Side-chain swaps in a minibinder against a Maribacter META domain-containing protein

Our target is a META domain-containing protein from Maribacter, possibly a single domain of it: MKRTIKMPIRYFLKNHIVIFLSFIFFLGCSKDDDNSSDAPVGSWTVAYFITDGDLKITKEDNPTWPEVNDGEITATFGEPDGNGKGTLSGTSVSNSYAGSYTAKSNGELTIGFIASTLATEPEWTSLYNISAAQEFEIKNGQLFIYYNDRLNAIVFVRN

Our starting binder is a three-helix minibinder of 90 residues: SPELSREILEFQKILQAIVHQFMKQFPDEESEQNLKEFWQDLMQQIKDLQAGGPDQEEFEALQRKIMGQMMGMFEKLKAQKAAREAAEGQ

The two are predicted to dock like this:
């Protein structure tokens, strides 16, 4: 008497996910056009925060030690299209995120939608309030993203 | 269980990768709003699962439901793009 071997539902579901990802990646032809060099294109790592207009805060002041990414907070800005819109992705201390941005030649920066994972993060990571960005500038090789009417900034170094 | 918690986080990363690819392929404002609402709904389903003290079978059932919802969202975004392109040809 032969028993039929049934694939566990976990293997079936994992295979389904892999097949779906394969279809999405094959269909992921980007139509993005290069735009103005005024967008903050590239990959960046947070060096410090500014609050109250001038108070510098580093992660050494509020260290956390996740097993992944050594507590680094990162942002990667993709090439913008002809309307100044591009993709944003990165990691926070415990989470990953992906979203969109719009940048203008005058330094205005708007972050659109951010999809973030749900792991708990230390309270100080609220300083990474990139979704509230209002403007950016690059000076001395560092990216500054301002929010709260320039009273707050996220300061990055290039990877 | 710690293993299940890790699997749930890894699933969230897979969902994020798919939604990120949708953002790249459908960058218009209508699609972005749809994806924002969709992501919020996906994360609420994950929160509801976690609040219930889930086992592996409950997680796998949610994964199947969400993957079906992903396919539905992809078809919606394609249909909306086709409708916009048809209107532009007028």
């Amino acid at each position: 008497m032969k028993r039929t071997i049934k694939m566990p539902i976990r293997y079936f579901l994992k295979n389904h996910i892999v097949i779906f990802l394969s279809f999405i990646f094959f269909l992921g032809c980007s139509k993005d056009d290069d735009n103005s060099s005024d967008a903050p294109v590239g990959s960046w790592t947070v060096a410090y925060f500014i609050t109250d207009g001038d108070l510098k805060i580093t992660k050494e002041d509020n260290p956390t030690w996740p097993e992944v990414n050594d507590g680094e907070i990162t942002a990667t800005f993709g090439e913008p299209d002809g309307n100044g819109k591009g993709t944003l992705s990165g990691t926070s201390v415990s989470n990953s995120y992906a979203g969109s941005y719009t940048a203008k030649s005058n330094g205005e920066l708007t972050i659109g939608f951010i999809a973030s994972t749900l792991a708990t993060e230390p309270e100080w990571t609220s300083l990474y309030n990139i979704s509230a960005a209002q403007e950016f500038e690059i000076k001395n090789g560092q990216l500054f993203i301002y929010y709260n009417d320039r009273l707050n900034a996220i300061v990055f170094v290039r990877n | 269980s710690p293993e299940l918690s890790r699997e749930i986080l890894e699933f969230q990363k897979i969902l994020q990768a798919i939604v990120h690819q949708f953002m790249k392929q459908f960058p218009d404002e209508e699609s972005e709003q749809n994806l924002k609402e969709f992501w919020q709904d996906l994360m609420q389903q994950i929160k509801d699962l976690q609040a219930g003290g889930p086992d592996q079978e409950e997680f796998e059932a949610l994964q199947r439901k969400i993957m079906g919802q992903m396919m539905g969202m992809f078809e919606k975004l394609k249909a909306q793009k086709a409708a916009r392109e048809a209107a532009e040809g007028q």

The site has two parts. One is a set of target strands running through K85, T87, S96 to S100 and F113 to S116, followed by a loop carrying T117 and L118; binder helices 1 and 2 lie here. The other is a largely hydrophobic helical stretch near the target's N-terminus, including I9, I17 and F20, which meets binder helices 1 and 3. The structures and outcomes are all computed rather than measured, so take every effect on binding as a prediction. Each trial alters the best design so far, which we call the reference, and is compared with it.

Trial 1. We begin on binder helix 3 with M71->L, which is predicted to be neutral. Methionine rests against target F20, and leucine does the same. One medium-sized hydrophobic side chain apparently stands in for another, and the starting design remains the reference.

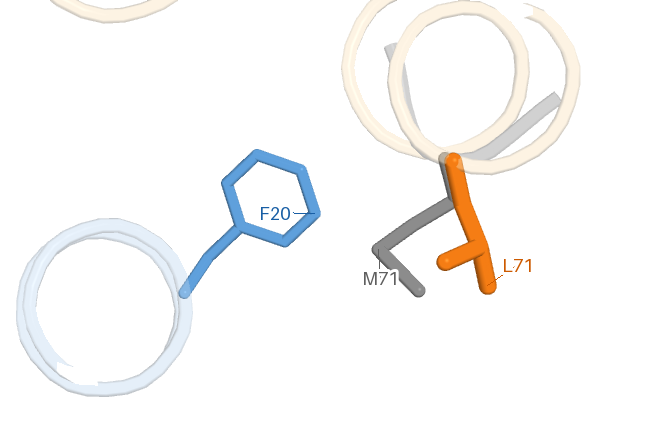
M71->L beside target F20, with the old side chain in gray, the new one in orange and the target in blue. These views use one predicted model apiece and draw its polar contacts as dashes; only those that persist from model to model count as bonds in the text.

Trial 2. Q63->I, also on helix 3, ranks about level with the reference. Glutamine only grazes target L13, whereas isoleucine nestles against target I9, F12 and L13. Binder E7, Q56 and F59 also come to lie against target I9. The added contacts bring no predicted gain, and they don't tell us why. We keep Q63.

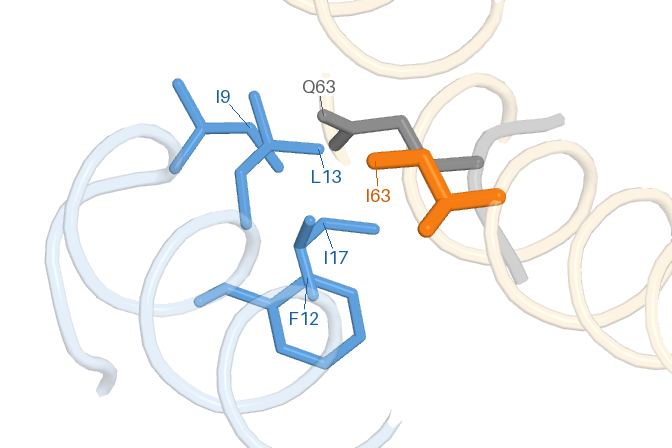
Q63->I with target I9, F12, L13 and I17.

Trial 3. On helix 2, E32->W + L35->N is predicted to be strongly deleterious. In the reference, binder E32 forms a salt bridge with target K85, hydrogen-bonds to target S100 and the F113 backbone, and leans on F113, which binder L35 just brushes. The variant cannot be placed reliably on the target. Tryptophan removes the charge, and asparagine puts a polar group where a helix-friendly hydrophobe was, so either could be responsible. We keep neither.

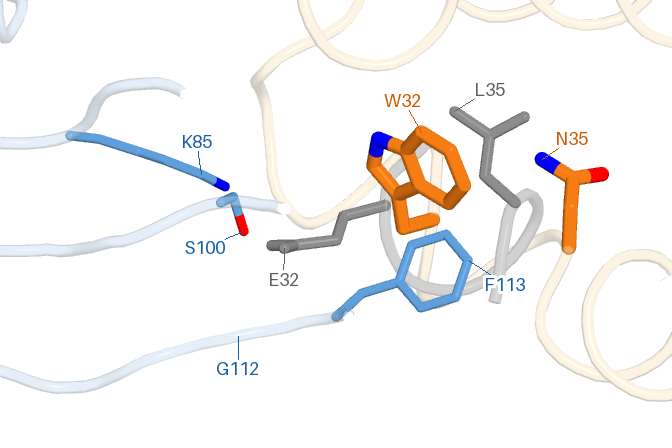
E32->W + L35->N, with the variant laid onto the earlier design's pose, near target K85, S100, G112 and F113.

Trial 4. I14->F + F74->Q, on helices 1 and 3, ranks higher. Binder position 14 moves its contact from target I17 to H16 and F20, putting an aromatic ring among other rings. Binder position 74 leaves target I24 for F23, lying against that residue and hydrogen-bonding to its backbone. We can't divide the credit from this pair, and both swaps enter the reference.

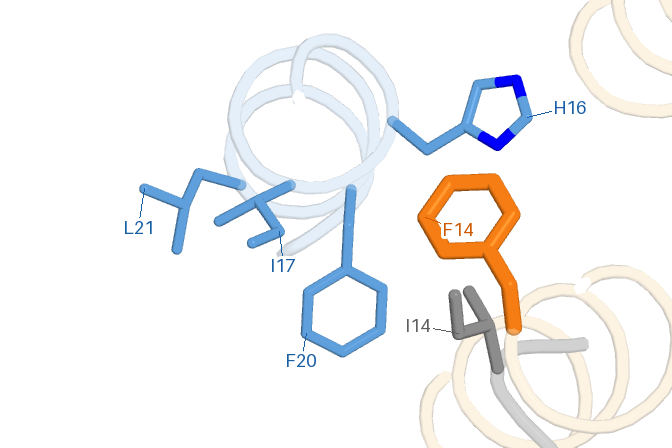
I14->F with target H16, I17, F20 and L21.

Trial 5. Back on helix 3, M71->V is predicted to be harmless. The methionine now sits against target F23, and the shorter valine still reaches it. Binder P27 also gains packing against target K85. Side-chain length seems to matter little at position 71, and the reference stands.

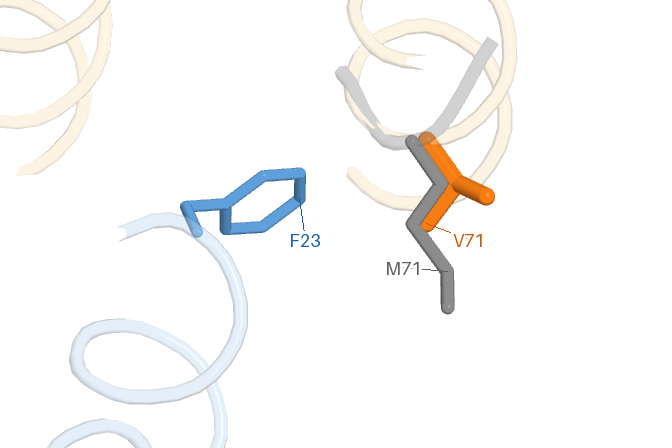
M71->V beside target F23.

Trial 6. Q74->G, further along helix 3, is predicted to be beneficial. Glycine gives up the hydrogen bond and nearly all contact with target F23, and binder F14 loses touch with target H16. Lost contacts don't explain a gain. Perhaps a large side chain here hinders the way the target's helix settles against the binder, though that is only an inference. We carry G74 forward.

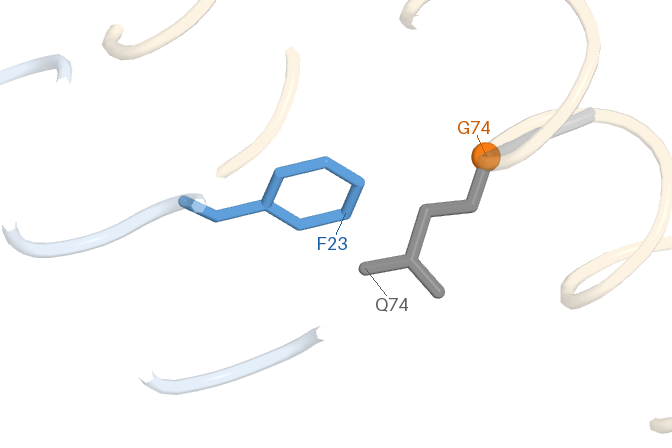
Q74->G beside target F23, with the old binder laid onto the new pose.

Trial 7. Near the end of helix 1, Q25->K leaves the ranking essentially unchanged. Both side chains lie against target L27, and lysine adds hydrogen bonds to the target backbone at L27 and C29. Such bonds may do little more than replace bonds to water. We stay with Q25.

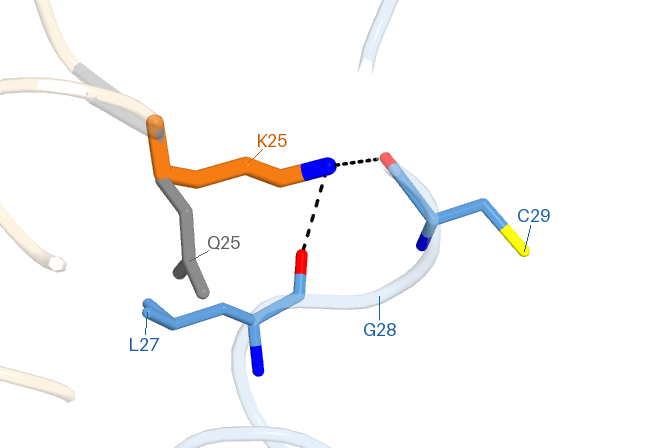
Q25->K with target L27, G28 and C29, the old binder laid onto the new pose.

Trial 8. W39->V, on helix 2, ranks far lower. The tryptophan spreads across target F113, A115 and S116 and hydrogen-bonds to the S116 backbone. With valine, no dependable binding arrangement emerges. Valine has neither the broad ring nor its NH donor, which probably accounts for the drop. Because this swap comes alone, we can assign the effect to position 39, and W39 stays.

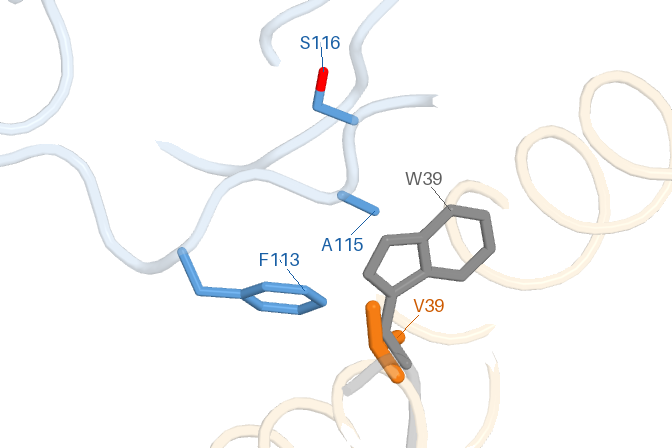
W39->V, with the variant laid onto the earlier design's pose, near target F113, A115 and S116.

Trial 9. The pair L35->V + K81->W, on helices 2 and 3, is predicted to be very harmful. Binder L35 presses on target F113 in the current reference, and valine scarcely reaches it. Binder position 81 has no consistent target contact as either lysine or tryptophan. So small a contact change hardly explains so large a drop. Valine's weaker preference for helices or the new bulk at 81 might contribute, and we discard both swaps.

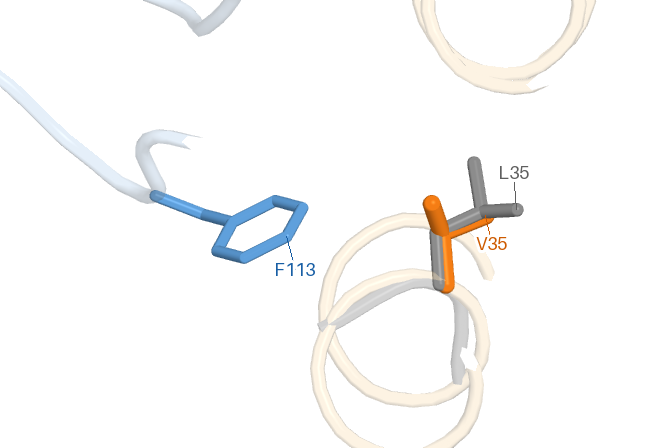
L35->V beside target F113, with the old binder laid onto the new pose.

Trial 10. With E32->F + K47->W, both on helix 2, the design ranks far lower. In the reference, binder E32 pairs with target K85, hydrogen-bonds to S100 and touches F113, while binder K47 lies along target L118. The variant's placement is too uncertain to give us new contacts. Losing the salt bridge is again a plausible cause, but a bulky ring at 47 could also interfere. The reference is unchanged.

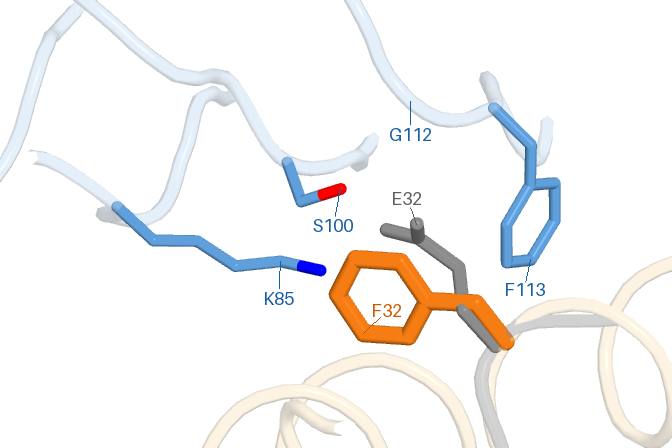
E32->F, with the variant laid onto the earlier design's pose, near target K85, S100, G112 and F113.

Trial 11. On helix 1, K13->Q is predicted to be neutral. Either side chain only skims target S96 and T117, so the charge here seems dispensable. Elsewhere, binder I18 and Q21 pick up target I24, and binder Q25 hydrogen-bonds to the backbone of target G28, with no net benefit. We keep K13.

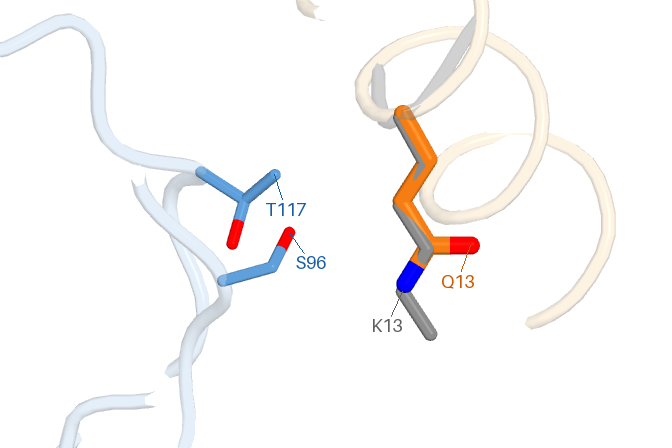
K13->Q with target S96 and T117, the old binder laid onto the new pose.

Trial 12. Q12->N + E32->Q, on helices 1 and 2, is predicted to be severely deleterious. The shorter asparagine keeps its contact with target T117 and its bond to the L118 backbone, but no longer packs against L118. Glutamine at 32 loses the salt bridge to target K85 and the bond to S100, and only grazes S100 and F113. Binder L9 also leaves target T117, while binder Q16 shifts its hydrogen bonding from target S96 to the Y97 backbone and gains packing on A115. Glutamine is nearly glutamate's shape, so we suspect the missing charge, although the swap at 12 may share the blame. Neither is kept.

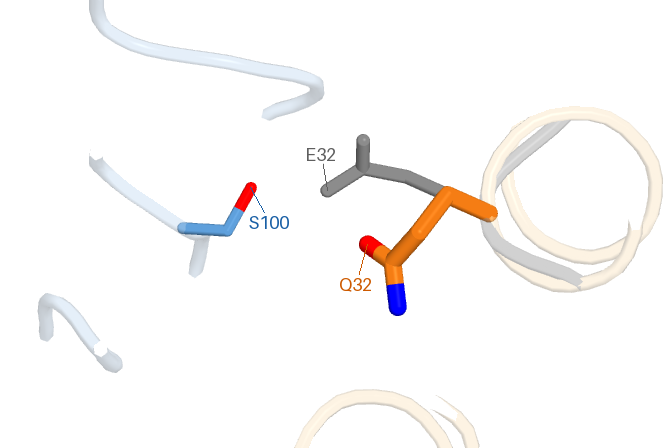
E32->Q beside target S100, with the old binder laid onto the new pose.

Trial 13. I46->N, on helix 2, ranks lower. Isoleucine sits against target L118, and asparagine makes only glancing contact. Binder L9 gains target A119, while binder L35 loses target F113. A small polar amide is probably a poor partner for the target's leucine, and I46 stays.

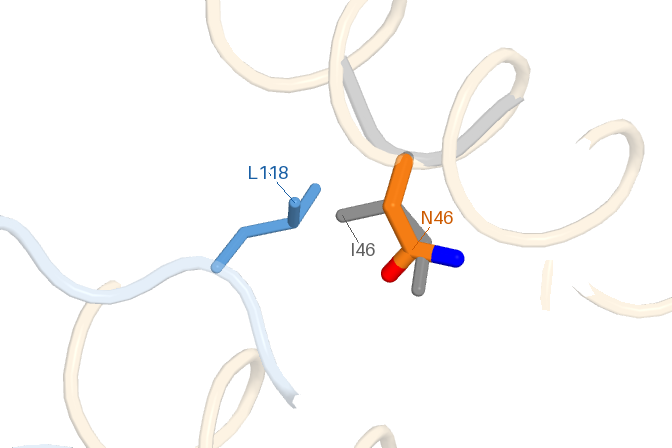
I46->N beside target L118, with the old binder laid onto the new pose.

Trial 14. Q16->L, in the middle of helix 1, is predicted to be helpful. Glutamine lies over target S96, Y97 and A98, hydrogen-bonding to the S96 side chain and to the backbone of S96 and A115. Leucine gives up those bonds, keeps the packing and extends it to target A115. Binder H20 gains a hydrogen bond to target T87, while binder L35 loses target F113. This patch of strand seems to prefer hydrophobic cover, perhaps because burying an amide costs about as much as its bonds repay. L16 joins the reference.

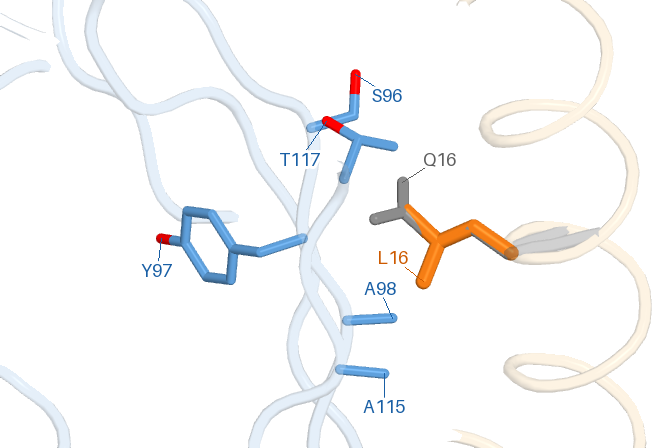
Q16->L with target S96, Y97, A98, A115 and T117, the old binder laid onto the new pose.

Trial 15. M71->Q, on helix 3, ranks about the same as the reference. By now the methionine has no consistent contact with the target, and glutamine merely brushes target F20. Position 71 appears to tolerate polar and hydrophobic side chains alike, and we leave it as methionine.

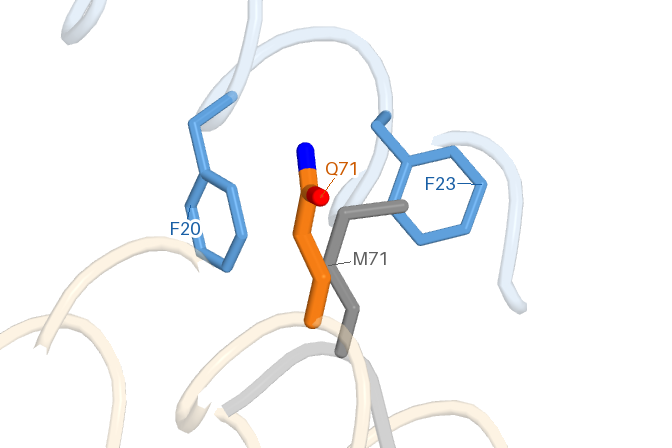
M71->Q with target F20 and F23.

Trial 16. On helix 1, F14->S is predicted to be harmless. Phenylalanine rests on target I19 and F20, whereas serine touches target I17. The ring is dispensable in this background, which hints that the gain in trial 4 owes more to position 74. The reference keeps F14.

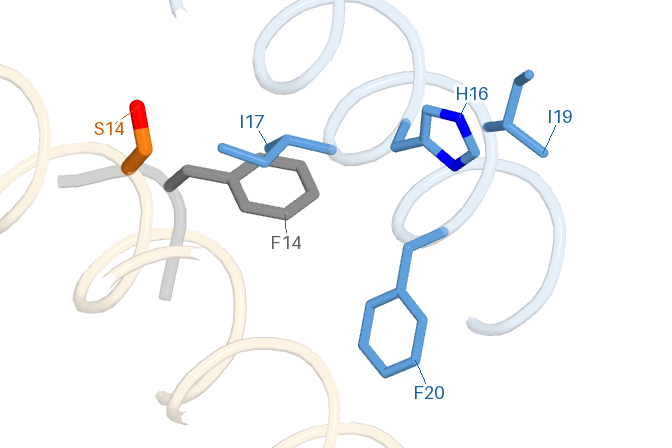
F14->S with target H16, I17, I19 and F20.

The best design overall is the one from trial 14. It carries I14->F + Q16->L + F74->G relative to the start, ranks far higher than the start, and has a confidently predicted interface. Here is its sequence: SPELSREILEFQKFLLAIVHQFMKQFPDEESEQNLKEFWQDLMQQIKDLQAGGPDQEEFEALQRKIMGQMMGMGEKLKAQKAAREAAEGQ

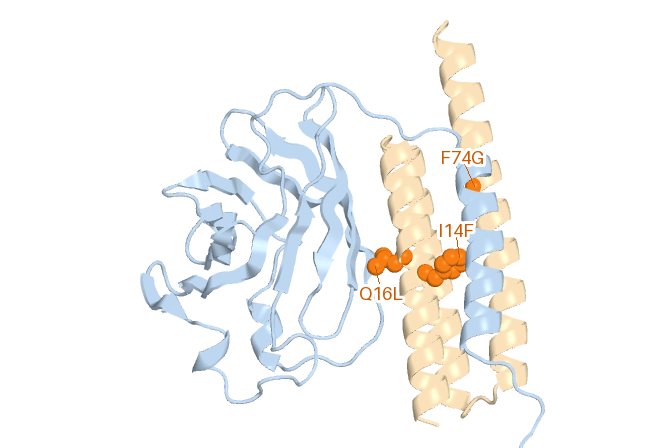
The whole final complex, with the target in pale blue, the binder in pale orange and the side chains that differ from the start as orange spheres.

So what does this target want? The predictions favor a binder that holds the target's strands and adjoining loop with helices 1 and 2. Single swaps support tryptophan at binder position 39 across target F113, A115 and S116, leucine at binder 16 over target S96 to A98 and A115, and a hydrophobe such as isoleucine at binder 46 against target L118. Glutamate at binder 32, facing target K85 and S100, also looks important: every variant lacking it ranks far lower, though each carries a second swap. Binder Q12, L35, K47 and K81 likewise change only in pairs, so keeping them is the cautious choice.

Toward the target's helical stretch, the predictions are more permissive. They accept the alternatives tried at binder positions 14, 25, 63 and 71, and favor glycine at 74. Avoid shrinking binder W39, making 46 polar or removing the charge at 32, and don't assume that an extra contact or hydrogen bond will improve predicted binding.